The target is this chain: MKNEREIIRARTLTEEREKACAACNLLQQAQHEVRLQLKQAMIDQDAEKITSLRLQLKKNRRGYTGLRHLNKVLFRLRQYI
The starting binder, a nanobody, is this chain: QVKLEESGGGLVQAGGSLRLSCAASGRTFSIIAIGWFRQTPGKERELVAAIFFFTGGTHYADSVKGRFTISRDNAKSTVYLQMNSLKPEDTAVYYCAAYDLARNTLYWGPGTQVTVSS

Predicted starting complex, target first:
Amino acid sequence: MKNEREIIRARTLTEEREKACAACNLLQQAQHEVRLQLKQAMIDQDAEKITSLRLQLKKNRRGYTGLRHLNKVLFRLRQYI
Amino acid sequence: QVKLEESGGGLVQAGGSLRLSCAASGRTFSIIAIGWFRQTPGKERELVAAIFFFTGGTHYADSVKGRFTISRDNAKSTVYLQMNSLKPEDTAVYYCAAYDLARNTLYWGPGTQVTVSS
């Protein structure tokens, strides 16, 4: 039955989007923590920590951007079902 | 690649305590965070608490601040969630999840049931 297959596909896409949202949430909190630590490292004038935290923030932001894009794609695919 | 297993769930009376464990094994070198999520039927998974490996920092949802504590065992690849002053609203399946930044993916455990009775 077409309805059953469409319902299963819709549920699968919803689950994948929920997983991507959970990953976004966790990474968003990781970015926040890095920003707080970077602010403190700048106050402390800790050049090594500043360098490492800036690199980590850049990596986290790239990961987050990828997850946001995936989330948009999964939302659009669900609309066609 | 990364395997997670939760333990420590069960039935407890309101006001009681439980400690959940999340054991991580496999290729864990690019894991930057482990979080505890919880889920009730028909709802999305909610981030409850997280620990960040690169800073040592933690995060808690407002609903659990002051009651739950996330910690990491340096000698073991295990993360704990100490849950105190439990309420019926805390009833859920609790999942640990590990974020692998190199692979840009989140690994999930199978979940452990926590039931808090009145």
């Amino acid at each position: 039955m077409k309805n059953e297959r469409e319902i299963i596909r819709a549920r699968t896409l919803t689950e994948e989007r929920e997983k991507a949202c959970a990953a976004c949430n966790l990474l968003q909190q990781a970015q926040h923590e890095v920003r707080l630590q970077l602010k403190q490292a700048m106050i402390d004038q800790d050049a090594e920590k500043i360098t490492s935290l800036r690199l980590q923030l850049k990596k986290n932001r790239r990961g987050y951007t990828g997850l946001r894009h995936l989330n948009k794609v999964l939302f659009r695919l669900r609309q066609y079902i | 690649q990364v395997k997670l297993e939760e333990s420590g769930g069960g039935l407890v009376q309101a006001g009681g305590s439980l400690r959940l464990s999340c054991a991580a094994s496999g290729r864990t070198f690019s894991i930057i965070a482990i979080g505890w999520f919880r889920q009730t039927p028909g709802k999305e998974r909610e981030l409850v608490a997280a620990i960040f490996f690169f800073t040592g920092g933690t995060h808690y949802a407002d609903s659990v601040k002051g009651r739950f504590t996330i910690s990491r065992d340096n000698a073991k690849s295990t993360v704990y969630l100490q849950m105190n002053s439990l309420k019926p609203e805390d009833t859920a399946v609790y999942y640990c999840a590990a974020y692998d930044l190199a692979r840009n993916t989140l690994y999930w455990g199978p979940g452990t049931q926590v039931t808090v009775s009145s």

The target is 30S ribosomal protein S15 from Candidatus Collierbacteria, a member of a family that binds ribosomal RNA. Everything here, structures and binding outcomes alike, is computed from predicted interfaces, and none of it has been measured. Residues are numbered sequentially along each chain, so the nanobody numbers do not follow an antibody scheme.

The modelled site lies on the target's helices. Its middle is greasy, with Ala22, Ala23, Leu26, Leu27 and Leu67. Around that run polar and charged residues: Glu18, Lys19, Gln29, Glu33, Gln37, Gln56, Lys59 and Asn60. In the starting model, the binder's Phe37, Leu47, Leu106 and Trp108 cover the Ala22 to Leu26 stretch, and Tyr99 reaches Leu27 and Leu67. From CDR2, Phe52 lies against Gln29, Ala30 and Glu33, Phe54 meets Gln56, Thr55 sits by Glu33 and Gln37, and His59 hydrogen-bonds to Gln29. Leu101 rests on Lys59 and Asn104 on Gly63 and Leu67. The binder's Glu44 sits close to the target's Glu18, a pairing of like charges.

The first step is the substitution Y99L, in CDR3. Predicted binding is about unchanged, and the working design stays as it is. Tyr99 touches the target's Leu27 and Leu67; Leu99 keeps Leu27 and trades Leu67 for Leu26, while the neighbouring Leu101 picks up Leu27 and Asn60. One greasy side chain probably stands in for another on a greasy patch.

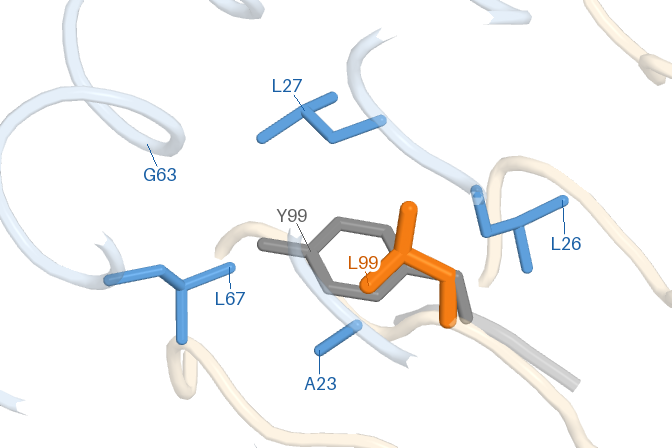
Close-up of Y99L, with the old side chain in gray, the new one in orange and the target's Ala23, Leu26, Leu27, Gly63 and Leu67 in blue. In every panel, a dashed line is a polar contact in that particular model; the text goes by what most predictions agree on, which may be fewer bonds.

The next step puts a positive charge at the same position, Y99R. It is predicted to impair binding severely, so Tyr99 stays. The model finds no reliable placement for the variant, which leaves no new contacts to read. A likely reason is that a charged side chain is poorly suited to Leu27 and Leu67.

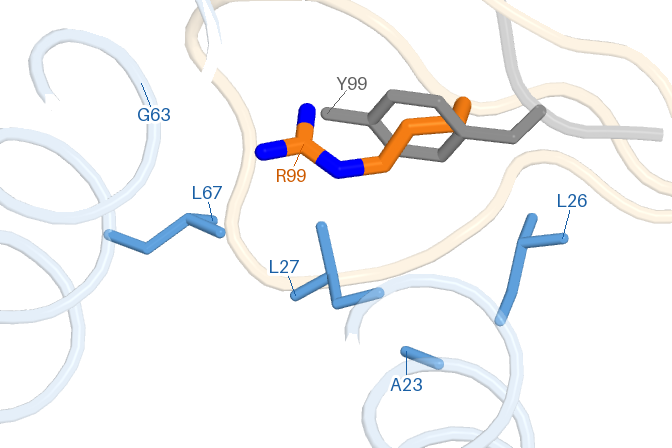
Close-up of Y99R beside the target's Ala23, Leu26, Leu27, Gly63 and Leu67.

T55E moves to CDR2, where Thr55 sits against the target's Glu33 and Gln37. The modelled interaction gets far weaker, and the substitution is dropped. No trustworthy pose comes back, but Glu55 would bring a negative charge near Glu33, and repulsion between the two probably contributes.

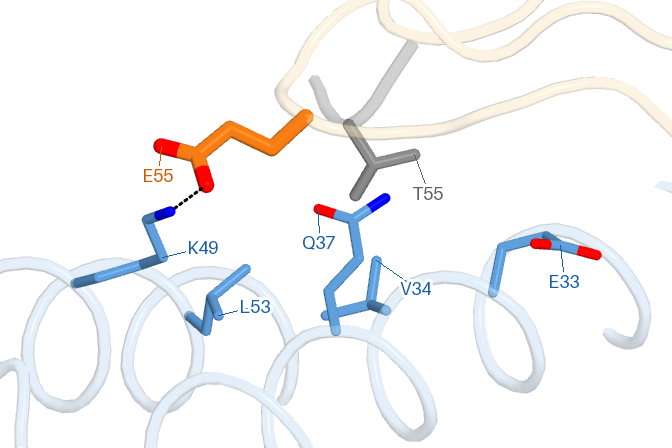
Close-up of T55E with the target's Glu33, Val34, Gln37, Lys49 and Leu53.

With F52T, also in CDR2, the modelled interface deteriorates sharply, and the working design keeps Phe52. That ring covers the target's Gln29, Ala30 and Glu33. Threonine is much smaller and has no aromatic ring, so it probably leaves much of this surface uncovered; the variant's own placement is too uncertain to check.

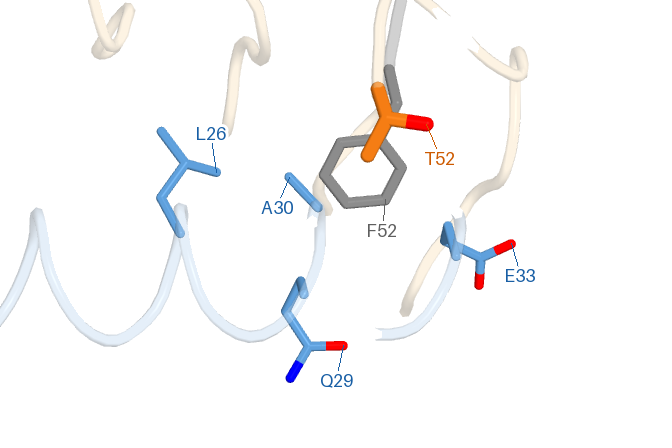
Close-up of F52T with the target's Leu26, Gln29, Ala30 and Glu33.

F52W tests a larger aromatic at the same place. It too is predicted to diminish binding by a wide margin, and Phe52 remains. Again the model settles on no dependable pose. Since tryptophan is aromatic as well, ring character alone is evidently not enough in the predictions, and its extra bulk may be the problem.

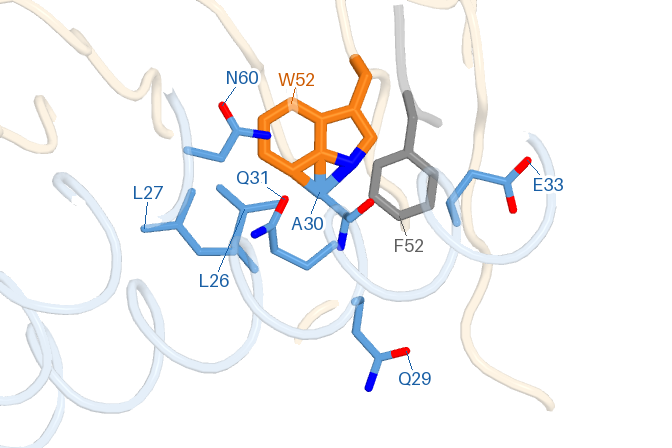
Close-up of F52W with the target's Leu26, Leu27, Gln29, Ala30, Gln31, Glu33 and Asn60.

T55S is a gentler change at Thr55, removing one methyl group. It is still predicted to impair binding, though less drastically than the glutamate did, and it is not carried forward. Serine keeps the hydroxyl, so the lost methyl may matter beside Glu33 and Gln37, but without a confident pose that stays a guess.

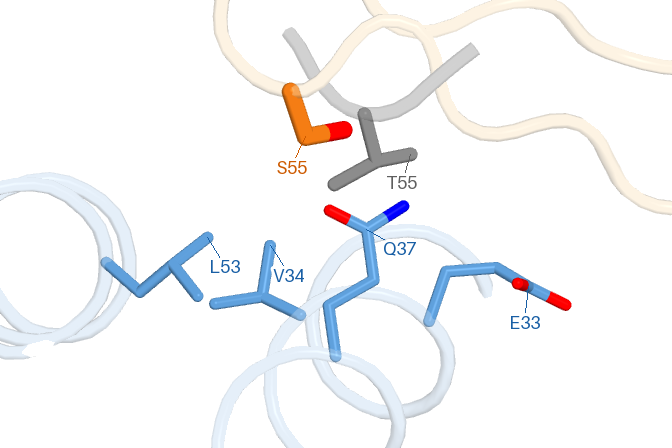
Close-up of T55S with the target's Glu33, Val34, Gln37 and Leu53.

A50P changes a CDR2 residue that only grazes the target's Leu26. The modelled interaction gets weaker, and Ala50 is kept. So slight a contact cannot account for much by itself. Proline restricts the backbone, which may disturb the loop around it, but the uncertain pose does not show this.

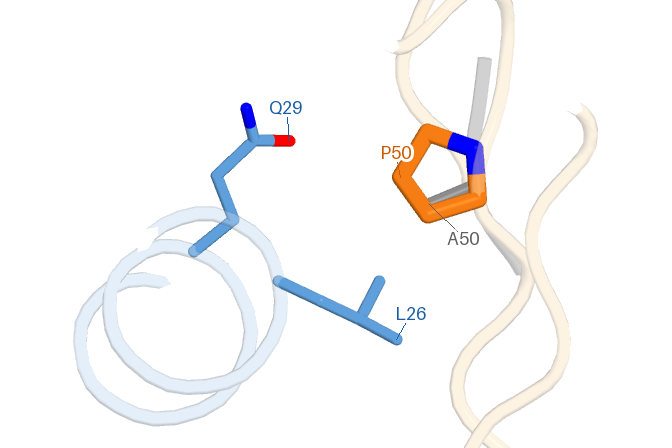
Close-up of A50P with the target's Leu26 and Gln29.

In A33K, a small CDR1 residue resting on the target's Leu26 becomes a long, charged one. The modelled interface deteriorates badly, and the working design is unchanged. No confident complex is returned; lysine's size and charge are both probably unwelcome against a leucine where alanine fits.

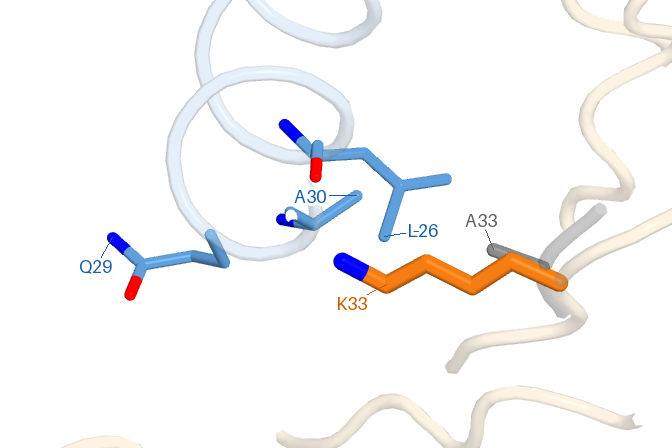
Close-up of A33K, the variant laid onto the earlier design's pose, with the target's Leu26, Gln29 and Ala30.

I32N swaps a greasy CDR1 residue for a polar one. This step is predicted to improve binding, and Asn32 enters the working design. Ile32 lies only lightly against the target's Leu27, Gln56 and Asn60; Asn32 keeps the light touches to Gln56 and Asn60 and gives up Leu27. An amide probably suits those two polar neighbours better. Elsewhere, Phe52 gains Leu26, while Ala33 loses Leu26 and Tyr99 loses Leu67.

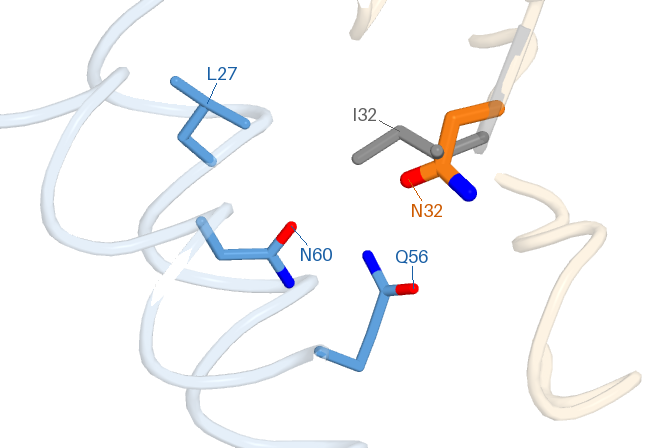
Close-up of I32N with the target's Leu27, Gln56 and Asn60.

F54S follows, in CDR2. Predicted binding gets worse, and Phe54 stays. In the working design Phe54 covers the target's Ser52, Leu53 and Gln56, whereas Ser54 holds only Gln56, and nearby Thr55 loses its contact with Glu33. The likely reason is size: serine is too small to span the same surface.

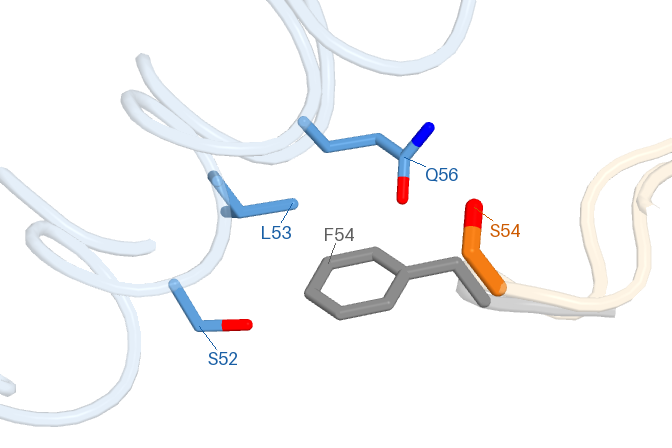
Close-up of F54S with the target's Ser52, Leu53 and Gln56.

A97G alters a CDR3 residue that has no steady contact with the target. The modelled interaction gets stronger, and Gly97 joins Asn32 in the working design. Gly97 comes only marginally near Leu26; Phe37 gains Leu26 while Phe52 lets it go. These small exchanges do not explain the gain.

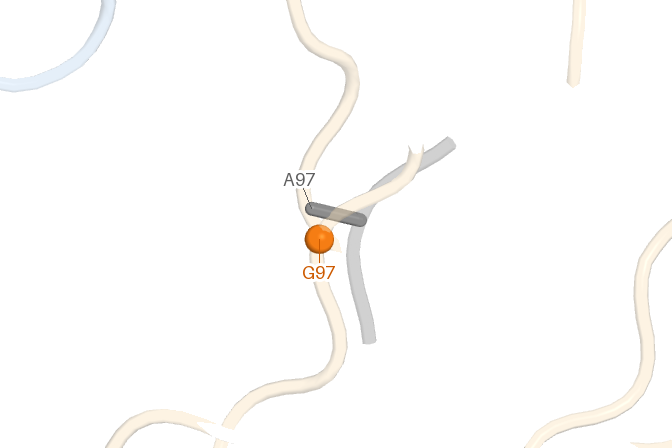
Close-up of A97G, where no target residue is close enough to be drawn.

Y99D returns to Tyr99, which now touches the target's Ala23 and Leu27. The substitution is predicted to diminish binding heavily, so the tyrosine is retained. The pose is unreliable, but a negative charge beside an alanine and a leucine is probably as unsuitable as the positive charge of arginine, whereas uncharged leucine was tolerated here.

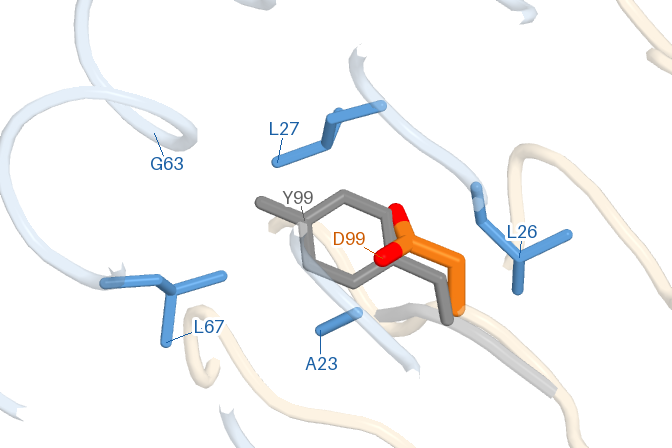
Close-up of Y99D, the variant laid onto the earlier design's pose, with the target's Ala23, Leu26, Leu27, Gly63 and Leu67.

T105W places a large aromatic in CDR3, where Thr105 only brushes the target's Lys19. The modelled interface deteriorates markedly, and Thr105 stays. Trp105 leaves Lys19 for an equally faint touch on Glu16, while Ala33 gains Leu26 and Phe37 loses it. Tryptophan's bulk may be hard to accommodate, but the contacts alone do not account for so large a drop.

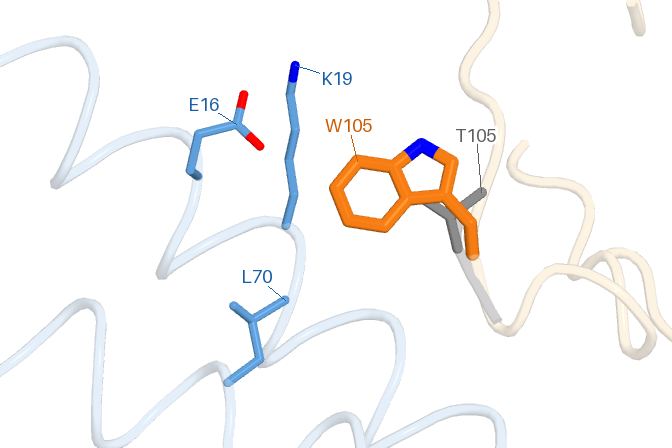
Close-up of T105W with the target's Glu16, Lys19 and Leu70.

L106M exchanges one greasy CDR3 side chain for another. Predicted binding holds about level, and the working design keeps Leu106. The leucine covers the target's Ala22 and Ala23; the methionine covers Ala23 and Leu26. Around it, Ala33 gains Leu26 and Arg45 gains Lys19, while Leu47 loses Asn25 and Asn104 loses both its contact and its hydrogen bond with Gly63. The similar greasy character of the two side chains probably explains the near tie.

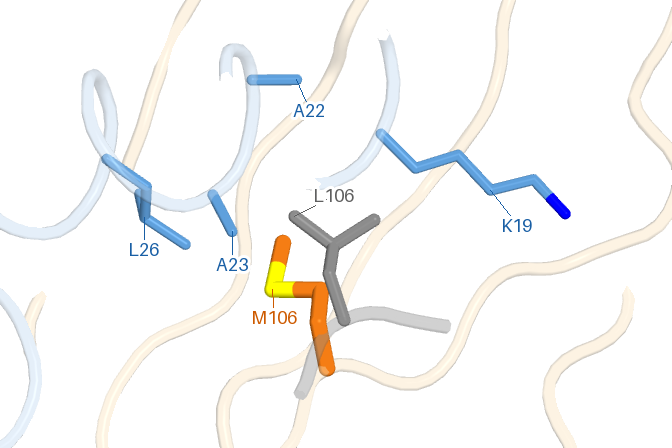
Close-up of L106M with the target's Lys19, Ala22, Ala23 and Leu26.

L106R gives the same position a positive charge. It is predicted to impair binding strongly, and Leu106 remains. No dependable pose emerges. Where leucine and methionine both serve, a long charged side chain probably fails because Ala22 and Ala23 offer it no polar partner.

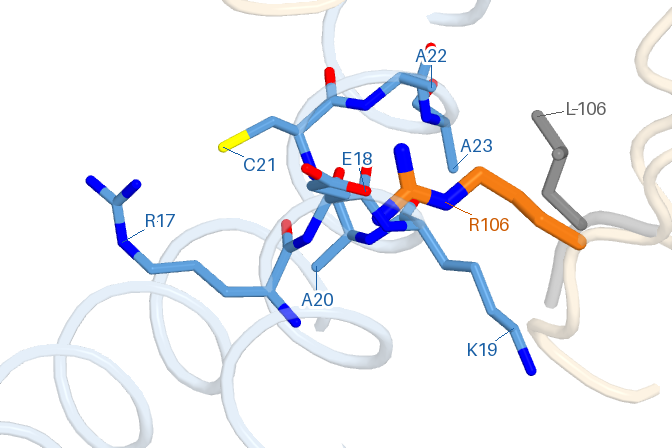
Close-up of L106R, the variant laid onto the earlier design's pose, with the target's Arg17, Glu18, Lys19, Ala20, Cys21, Ala22 and Ala23.

G35N adds a side chain in CDR1 where there is none, at a glycine that lightly meets the target's Leu26. The modelled interaction becomes far weaker, and Gly35 is kept. The variant cannot be placed with confidence; asparagine is bigger and polar, and either trait may be unwelcome so near a leucine.

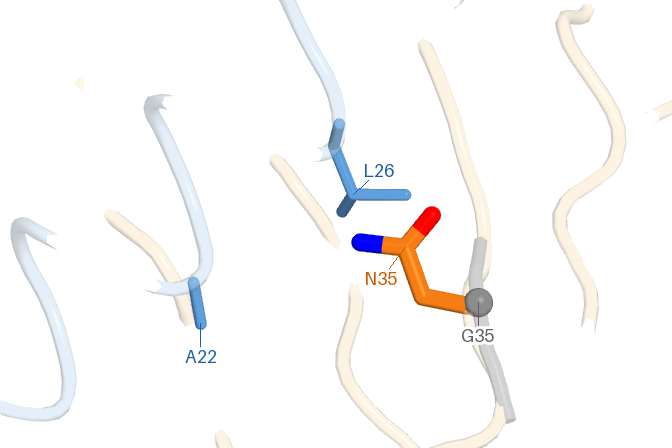
Close-up of G35N, the variant laid onto the earlier design's pose, with the target's Ala22 and Leu26.

L101E replaces a greasy CDR3 residue with an acidic one. It is predicted to boost binding, and Glu101 is taken into the working design. Leu101 rests on the target's Lys59; Glu101 keeps that contact and adds a hydrogen bond to Gln56. A negative charge beside a lysine is a natural match, which probably helps.

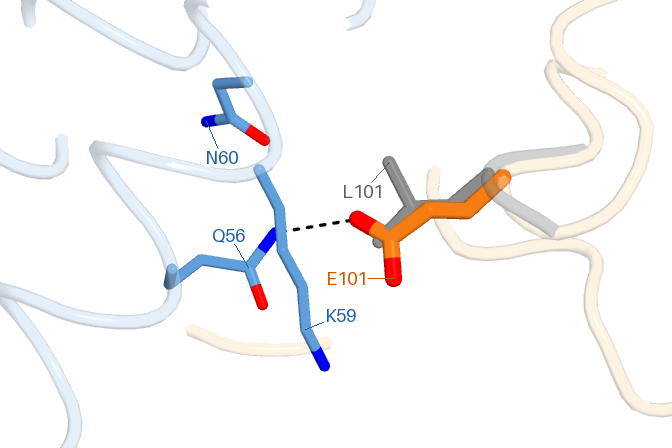
Close-up of L101E with the target's Gln56, Lys59 and Asn60.

The best design of the run therefore carries I32N/A97G/L101E, and its predicted binding is far better than that of the start: QVKLEESGGGLVQAGGSLRLSCAASGRTFSINAIGWFRQTPGKERELVAAIFFFTGGTHYADSVKGRFTISRDNAKSTVYLQMNSLKPEDTAVYYCGAYDEARNTLYWGPGTQVTVSS

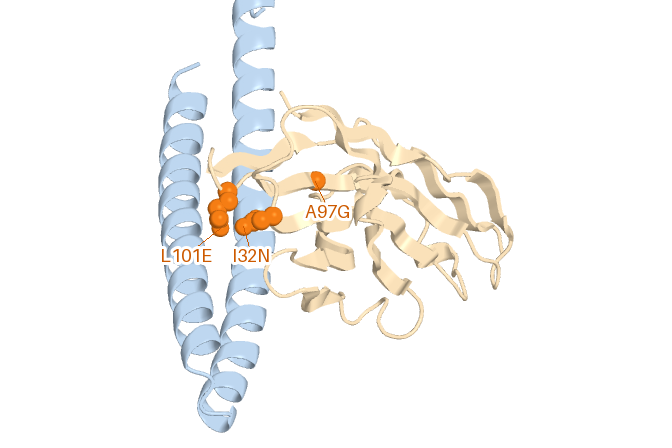
The whole final complex, with the target in pale blue, the binder in pale orange and the side chains that differ from the start as orange spheres.

Taken together, the predictions favor a binder that matches this site's two characters. Against the greasy middle, they favor uncharged, greasy side chains: tyrosine or leucine at position 99, leucine or methionine at 106. Charge at either position is predicted to be costly. Beside Leu26, they favor keeping Ala33 and Gly35 small.

In CDR2, the predictions favor phenylalanine at 52, over both a smaller and a larger side chain, and at 54, over serine. They favor threonine at 55, where serine is predicted to be worse and glutamate, near Glu33, much worse. Ala50 is better not made proline.

At the polar edge, they favor asparagine at 32, near Gln56 and Asn60, and an acid at 101, where it can meet Lys59 and Gln56. Glycine at 97 is also favored, for reasons the contacts leave open, and a bulky tryptophan at 105 is best avoided. Phe37, Leu47, His59, Asn104 and Trp108 also line the final modelled interface, but no substitution tests them, so their importance is inferred from contacts alone.